The starting design was an antibody Fv modelled against a DUF5301 domain-containing protein from Parvimonas.

Target sequence: MKNFKKYLVLLFCLTLLSACGRDKIVLPKPADLDYIKVVRVMNKIDEKEILKIENQEEIKNFVDEISGATKTKDESIQDEPVNVDMYFKVEFYHKVSKDNPSKLYIYKTKKYTEKEYIYFEQPYRGIFKKNLNDLKFIKGLQ

Starting design: VH: QVQLVQSGAEVKKPGSSVKVSCKASGYKSRFYSINWVRQAPGQGLEWMGEILAHSGRIYYNEKFKAKATITADKSTSTAYMELSSLRSEDTAVYYCARRIFPLDEITYYWGQGTTVTVSS VL: DIQMTQSPSSLSASVGDRVTITCRASQDVGNSVNWYQQKPGKAPKLLIYYADKLQSGVPSRFSGSGSGTDFTFTISSLQPEDIATYFCQQESRNLDTFGGGTKVEIK

Folding the sequences together gives this model.
Amino acid sequence: MKNFKKYLVLLFCLTLLSACGRDKIVLPKPADLDYIKVVRVMNKIDEKEILKIENQEEIKNFVDEISGATKTKDESIQDEPVNVDMYFKVEFYHKVSKDNPSKLYIYKTKKYTEKEYIYFEQPYRGIFKKNLNDLKFIKGLQ
Amino acid sequence: QVQLVQSGAEVKKPGSSVKVSCKASGYKSRFYSINWVRQAPGQGLEWMGEILAHSGRIYYNEKFKAKATITADKSTSTAYMELSSLRSEDTAVYYCARRIFPLDEITYYWGQGTTVTVSS
Amino acid sequence: DIQMTQSPSSLSASVGDRVTITCRASQDVGNSVNWYQQKPGKAPKLLIYYADKLQSGVPSRFSGSGSGTDFTFTISSLQPEDIATYFCQQESRNLDTFGGGTKVEIK
Repeated sequence: MKNFKKYLVLLFCLTLLSACGRDKIVLPKPADLDYIKVVRVMNKIDEKEILKIENQEEIKNFVDEISGATKTKDESIQDEPVNVDMYFKVEFYHKVSKDNPSKLYIYKTKKYTEKEYIYFEQPYRGIFKKNLNDLKFIKGLQ
Repeated sequence: QVQLVQSGAEVKKPGSSVKVSCKASGYKSRFYSINWVRQAPGQGLEWMGEILAHSGRIYYNEKFKAKATITADKSTSTAYMELSSLRSEDTAVYYCARRIFPLDEITYYWGQGTTVTVSS
Repeated sequence: DIQMTQSPSSLSASVGDRVTITCRASQDVGNSVNWYQQKPGKAPKLLIYYADKLQSGVPSRFSGSGSGTDFTFTISSLQPEDIATYFCQQESRNLDTFGGGTKVEIK
């Protein structure tokens, strides 16, 4: 009886550790950013800068809204999204490392018939998703 | 409801300039551009260029780079196109059109057009 | 520069007929082709975007297809209110180009 309770507690701890191990997107701290540039990419070849976010409150709102996106089972194994005709390339320009912005890709995908999720891809780190209804700032910008 | 209202018709002499305005109302998105398109009498549509509302980035059709200057005033939600050194061939209806860049679609809203007549 | 060759320049058809209009791009433009309707004295109205997507509020008798260089616009059953000039437009490479237009009339 005592050993069984010990194993049950250990099992619950293992299940809690598995739940706590759920990966979430890791984004730059807003205070470290100088500005954010959003570029629409269409058909892999057509790039158009559509937004430059320089206001610190807007930078914070942009980053915070994407925070909490949850990892999908799909891997990111290339520099840019594949099988996506149109995506936004988000470039995070850091105050101290201006030459080499960190990148995030935002898109919808045909793999998924319901239109409630937006996908966030960090090259070689993962593909994450968040419900469109939780993206009030980004949705309102559209 | 989004609306684009353009300035009124202009009659100009050769060699002069004209500045056409395009004011957006009902504006909710920062992800849009204002495009300029001309239509000469009895002819088709020609894209002249666009300005991105937030970034201020401008893309020109090479044919019109020396003729047209595209600008915007963010505080009034108004885009402008100035045509210089007017010639009779510049007689046309000039449209502005707002392009919105949503994540999975593109939409256009067109102004009513501004007729510019260049006559001696 | 990318040219859009639109055919035919005009056509005449009966109410209920299927109408087909084509555009050919001089270069590969992917699916970056839109279709517009223009009635006399009015600004163009977007019907189809990204080659085959129907704009909200546009009747389902309008459709588009194609990719790369060859694009087709179809009215499945022509109605009297469809009398207009129709234009294709490409938006690849940060350059918009319109086709020459197709005037559609009722017999």

Residues are numbered sequentially along each chain, not by an antibody scheme. Heavy-chain CDR-H2 lay along target strand residues K48 to K52, CDR-H1 reached target L51, E58 and L141, and CDR-H3 covered target R40, I50, F88, K108 and I118. The light-chain loops gathered around target M42, N43 and D46. All structures and effects described here were predicted computationally and may not reflect real binding. Each variant was compared with the parent sequence, the best design up to that point, and only a predicted improvement replaced it.

## Variant 1

Heavy-chain F31->L was combined with light-chain E91->M. F31 had rested against target L51 and L141, while E91 only grazed target M42. Predicted affinity went down, and the complex could not be placed reliably. Leucine may have covered the hydrophobic patch less fully than the ring, but neither change was tested alone.

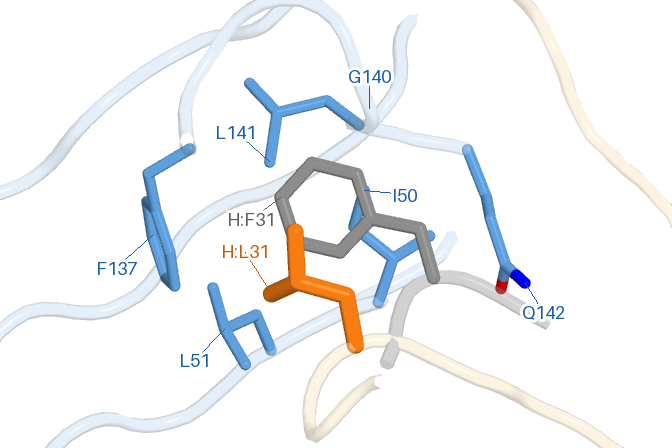
Heavy-chain F31->L, with the old side chain gray, the new one orange, and target residues including L51, F137 and L141 blue. These views use one predicted model apiece and draw its polar contacts as dashes; a bond that most other predictions lack is treated as absent in the text.

## Variant 2

Heavy-chain R30->N and L103->Y were made together. R30 had formed a salt bridge with target E58, and L103 had nestled against target F88, I118 and Q142. Modelled affinity was compromised, and the binding orientation became uncertain. The loss of a charge pair, crowding by tyrosine, or both could have been responsible.

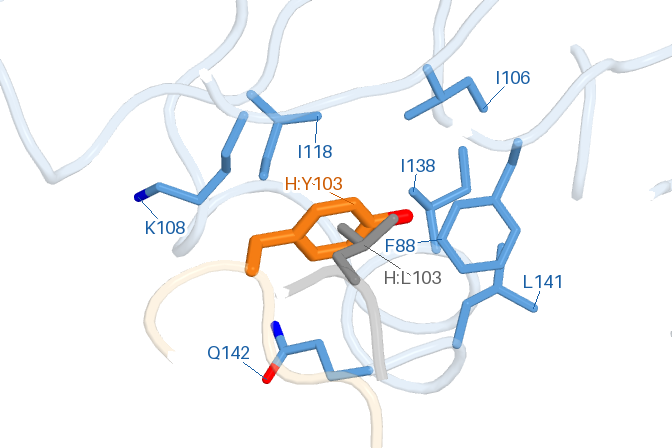
Heavy-chain L103->Y among target F88, I106, I118 and L141.

## Variant 3

Heavy-chain L103->S alone replaced the leucine contacting target F88, I118 and Q142. The variant showed far poorer predicted binding, with no dependable pose. A small, polar serine probably could not replace leucine's hydrophobic packing.

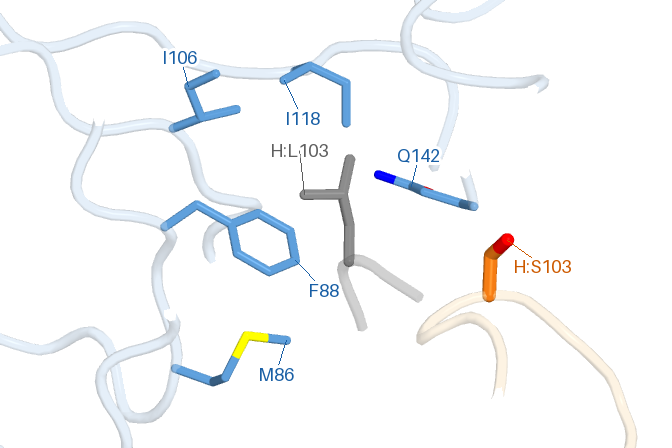
Heavy-chain L103->S, overlaid on the parent pose, near target F88, I106 and I118.

## Variant 4

Heavy-chain E50->D changed the salt-bridge partner of target K48. After this change, computed affinity was lower and the pose was unresolved. Aspartate keeps the charge but is one methylene shorter, so reach probably mattered.

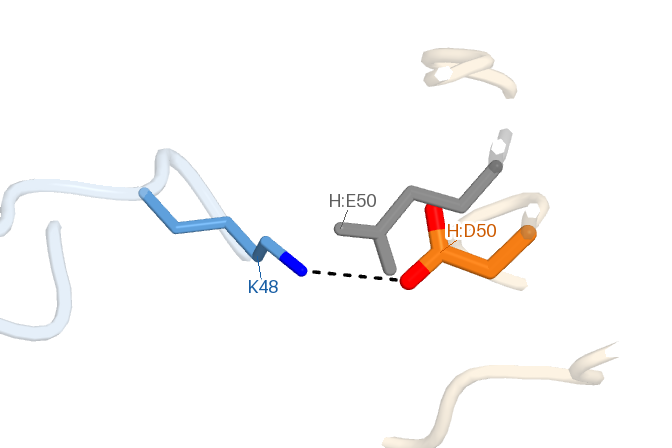
Heavy-chain E50->D beside target K48.

## Variant 5

Heavy-chain K28->N accompanied light-chain Y50->F. K28 had made no consistent contact, and Y50 had lain against target M42. The interface was predicted to bind about as well as before, and neither change was kept. N28 brushed target K136 and F137, F50 contacted target M42 and M86, and light-chain K53 gained a salt bridge to target D85. An aromatic ring without the hydroxyl appeared sufficient against the methionines.

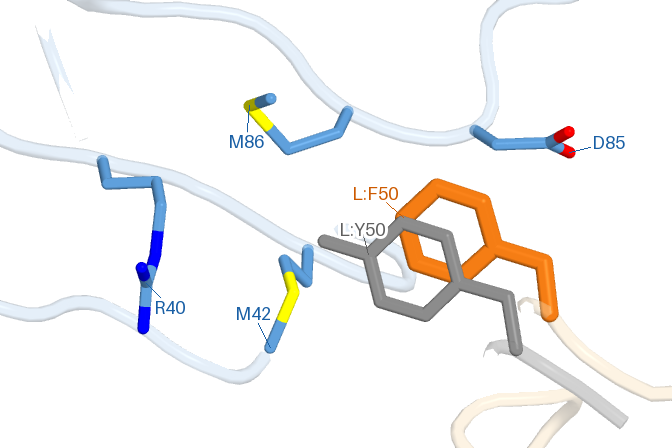
Light-chain Y50->F near target R40, M42, D85 and M86.

## Variant 6

Light-chain S92->R replaced a serine hydrogen-bonded to target D46. Predicted affinity dropped sharply, and no reliable complex emerged. Arginine might have been expected to pair with that aspartate, so the contacts did not explain the result.

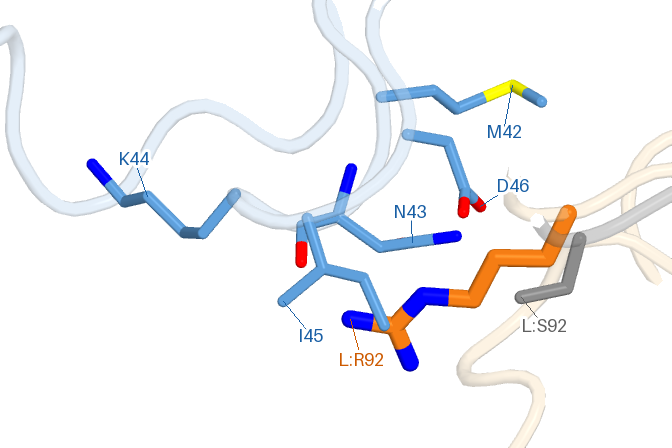
Light-chain S92->R, overlaid on the parent pose, near target K44, I45 and D46.

## Variant 7

Heavy-chain R30->K and L103->N altered the partner of target E58 and the leucine against target F88 and I118. Computed affinity was severely compromised, leaving the pose uncertain. Lysine preserved the charge, so the polar asparagine was the likelier cause, by analogy with serine, although it was not isolated.

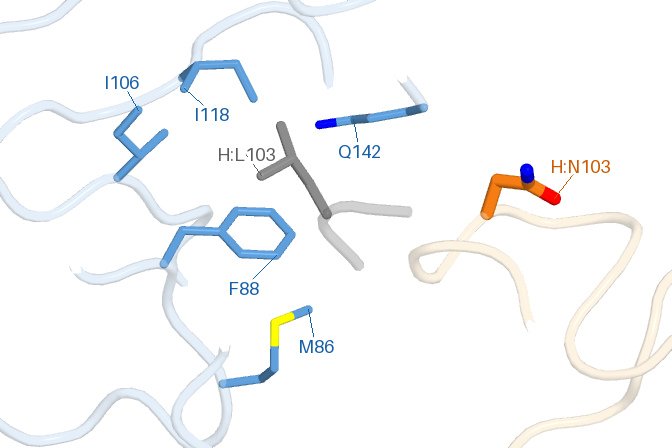
Heavy-chain L103->N, overlaid on the parent pose, near target F88, I118 and Q142.

## Variant 8

Heavy-chain L103->Y was made alone at the contact with target F88, I118 and Q142. The variant showed much poorer modelled binding and could not be positioned with confidence. The site seemed to select for shape as well as hydrophobicity, disfavoring a bulky ring. Why the loss was milder alongside heavy-chain R30->N was unclear.

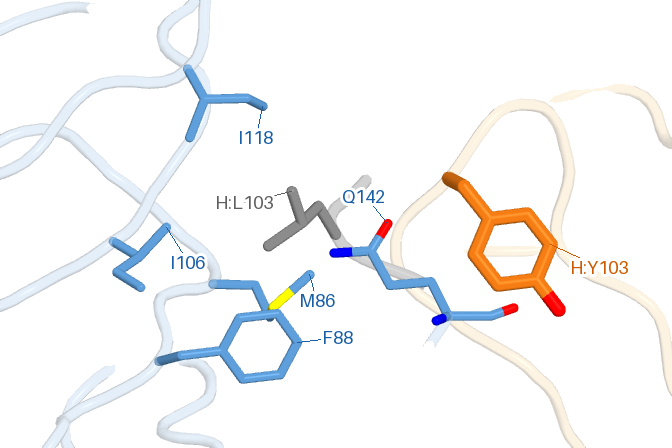
Heavy-chain L103->Y, overlaid on the parent pose, near target M86, F88 and I118.

## Variant 9

Heavy-chain F101->Y was paired with heavy-chain D104->N. F101 had contacted target R40, K48 and I50, and D104 had formed a salt bridge with target K108. After these changes, predicted affinity was higher, and both entered the parent sequence. Y101 retained the ring's contacts and added a hydrogen bond to target K48, while N104 stayed against target K108 without the salt bridge. Light-chain Y50 also gained a hydrogen bond to target R40. The new bonds may have outweighed the lost charge pair, but neither change could be credited alone.

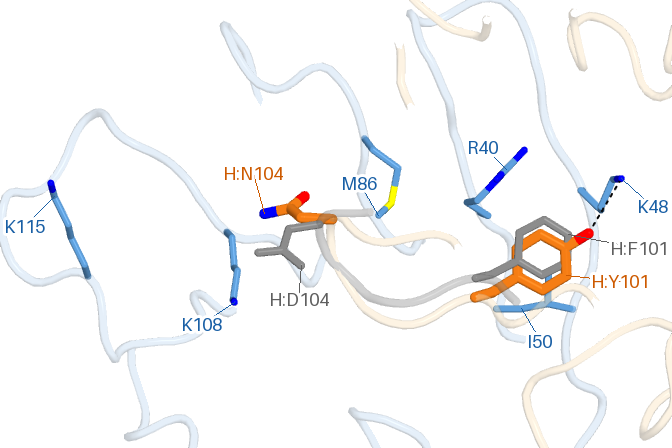
Heavy-chain F101->Y and D104->N with target R40, K48, I50 and K108.

## Variant 10

Heavy-chain P102->R replaced a proline that scarcely reached target M86. The interface was predicted to bind better, and the change was kept. R102 lay against target L141 and Q142, and neighboring heavy-chain L103 gained packing and a main-chain hydrogen bond with target L141. Removing proline's constraint may have let the loop settle against the target's C-terminal end.

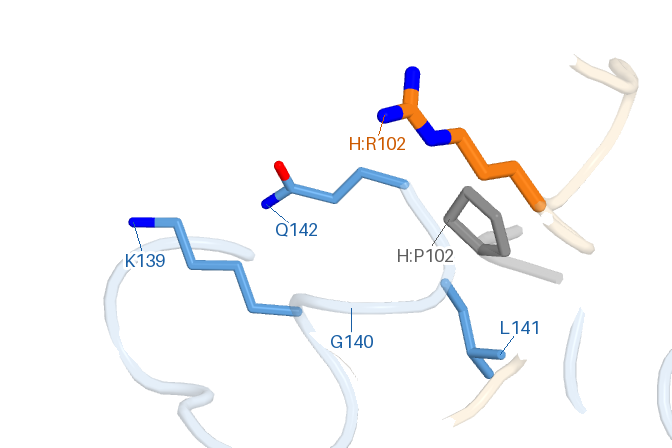
Heavy-chain P102->R near target K139, G140, L141 and Q142.

## Variant 11

Heavy-chain L103->E was combined with light-chain N94->Y. L103 had by now been surrounded by target F88, I106, Y107, K108, I118 and L141. N94 had touched target K48 and hydrogen-bonded to the backbone of target E47. Predicted affinity fell steeply, and no trustworthy pose remained. Burying a carboxylate in a largely hydrophobic pocket was probably costly, though the light-chain change may have contributed.

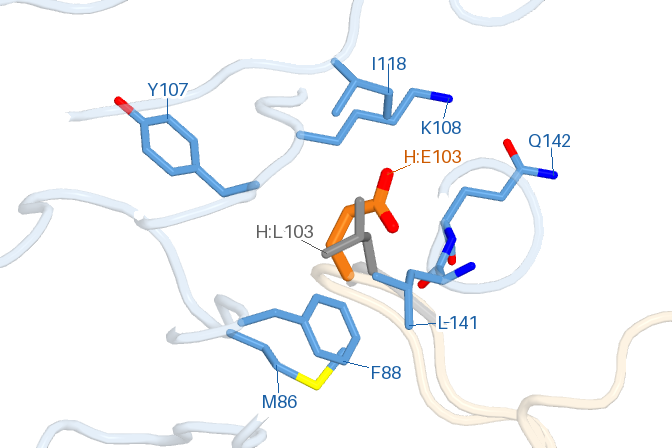
Heavy-chain L103->E among target F88, K108, I118 and L141.

## Variant 12

Heavy-chain S55->A accompanied light-chain S92->F. S55 had only skimmed target E49 and K52, and S92 had hydrogen-bonded to target D46. Modelled affinity improved, and both changes were carried forward. A55 sat against target E49, I50 and L51, and F92 covered target I45 and D46. Heavy-chain H54 gained a main-chain hydrogen bond with target K52, while light-chain N94 lost its packing against target K48. Closer nonpolar contact at either changed position could have supplied the gain.

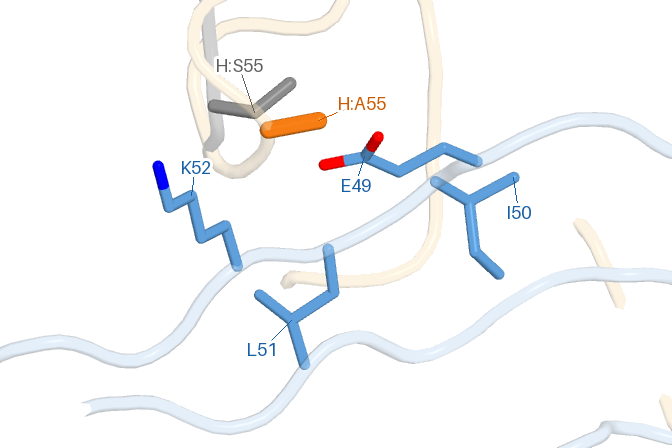
Heavy-chain S55->A beside target E49, I50, L51 and K52.

## Variant 13

Heavy-chain H54->N was paired with light-chain D96->S. H54 had contacted target L51 and the backbone of target K52, whereas D96 had no stable partner on the target. The variant showed better predicted binding and became the parent sequence. N54 kept the same contacts, and S96 made no lasting ones. Heavy-chain R99 merely exchanged one like-charged neighbor, target K48, for another, target R40, so the contacts left the gain unexplained.

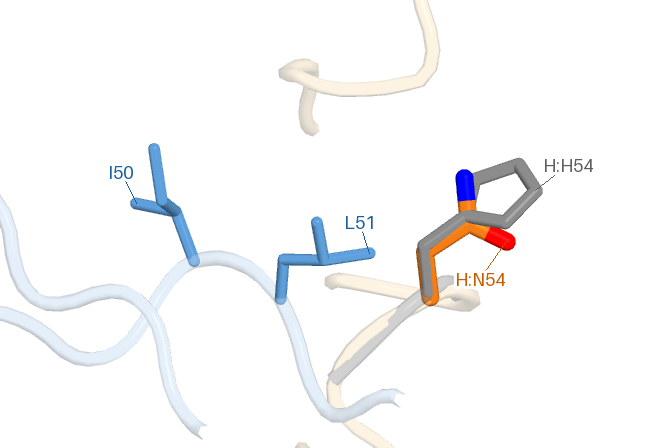
Heavy-chain H54->N near target I50 and L51.

## Variant 14

Heavy-chain Y101->F was combined with light-chain S32->E. Y101 had rested on target R40, I50 and F88, and S32 had hydrogen-bonded to target D46. After these changes, computed affinity was about the same, and neither was retained. F101 contacted target K48, I50 and F88. E32 formed a salt bridge with target R40 but sat close to target D46, so attraction and repulsion may have cancelled.

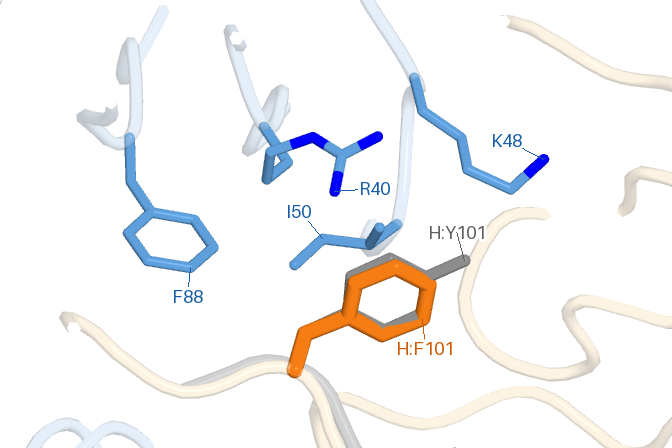
Heavy-chain Y101->F among target R40, K48, I50 and F88.

## Variant 15

Heavy-chain R57->K changed an arginine that had paired with target E49 while lying near target K37. The interface was expected to bind much as before, and arginine was retained. K57 made only marginal contact with target E49. Relief from the nearby positive charge may have offset the lost salt bridge.

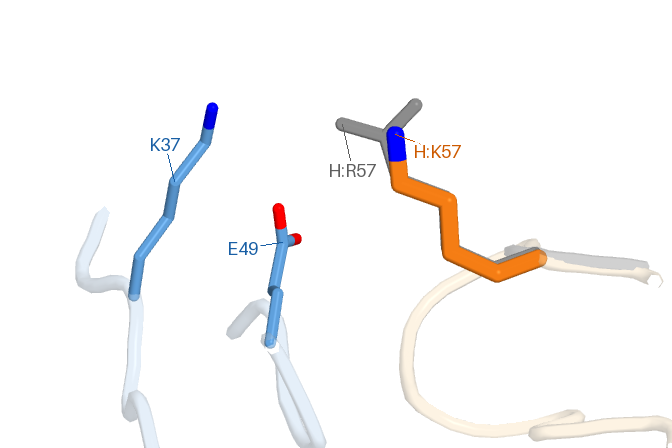
Heavy-chain R57->K near target K37 and E49.

## Variant 16

Heavy-chain L52->V accompanied light-chain V33->F. L52 had lain across target K48 and I50, and V33 had no persistent target contact. Predicted affinity declined. V52 reached only target I50, although heavy-chain Y101 picked up contact with target K48, and F33 did not engage the target. The shorter valine may have loosened the packing, or phenylalanine may have disturbed CDR-L1.

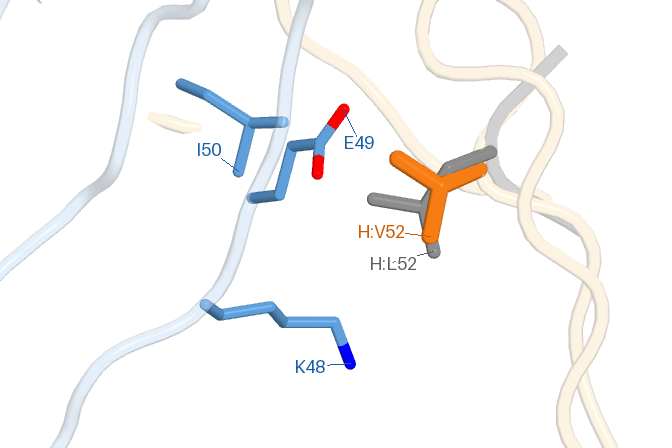
Heavy-chain L52->V beside target K48, E49 and I50.

## Variant 17

Heavy-chain Y101->F and light-chain F92->S each restored a starting residue. Y101 had contacted target R40, I50 and F88, and F92 had covered target I45 and D46. Modelled affinity was heavily compromised, with no well-defined pose. Because heavy-chain F101 had been tolerated in variant 14, loss of the light-chain ring was the likelier cause, though neither variant isolated it.

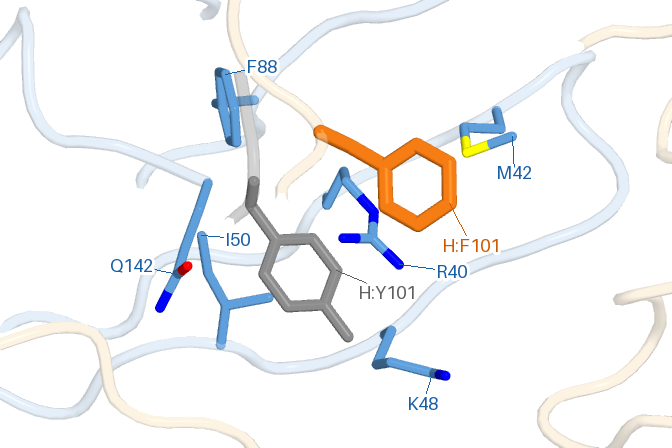
Heavy-chain Y101->F near target R40, M42, I50 and F88.

## Final design and target preferences

The best design was variant 13, which was predicted to bind far better than the starting design and had a confidently modelled interface. It carried heavy-chain H54->N, S55->A, F101->Y, P102->R and D104->N, with light-chain S92->F and D96->S.

Final design: VH: QVQLVQSGAEVKKPGSSVKVSCKASGYKSRFYSINWVRQAPGQGLEWMGEILANAGRIYYNEKFKAKATITADKSTSTAYMELSSLRSEDTAVYYCARRIYRLNEITYYWGQGTTVTVSS VL: DIQMTQSPSSLSASVGDRVTITCRASQDVGNSVNWYQQKPGKAPKLLIYYADKLQSGVPSRFSGSGSGTDFTFTISSLQPEDIATYFCQQEFRNLSTFGGGTKVEIK

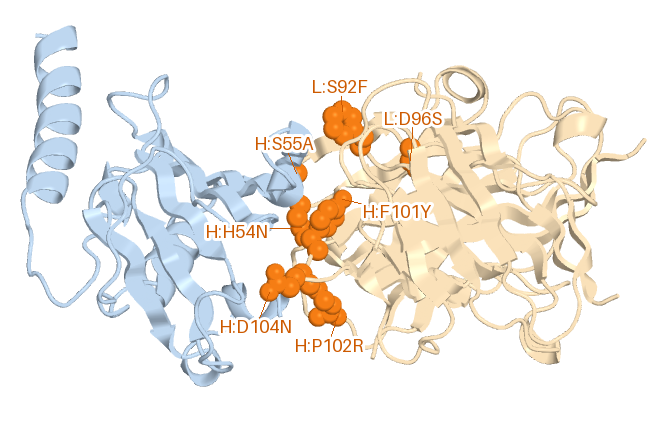
The final complex, with the target pale blue, the binder pale orange, and side chains differing from the start as orange spheres.

The predictions most clearly favored leucine at heavy-chain 103, in the pocket lined by target F88, I106, I118 and L141. Beside it, they favored arginine over proline at heavy-chain 102, the only gain traced to a single change. Along target K48 to K52, the preferred design used heavy-chain L52 and A55 for nonpolar packing, heavy-chain E50 for a salt bridge, and heavy-chain N54 for a backbone hydrogen bond.

Aromatic rings appeared to suit heavy-chain 31 against target L51 and L141, heavy-chain 101 against target I50 and F88, light-chain 50 against target M42 and M86, and light-chain 92 against target I45, although this evidence came from paired changes.

The predictions disfavored small polar, acidic or bulky aromatic residues at heavy-chain 103, a shorter acid at heavy-chain 50, and arginine at light-chain 92. Less certainly, they disfavored smaller side chains at heavy-chain 31 and 52. Overall, they favored close packing more consistently than additional charge pairs.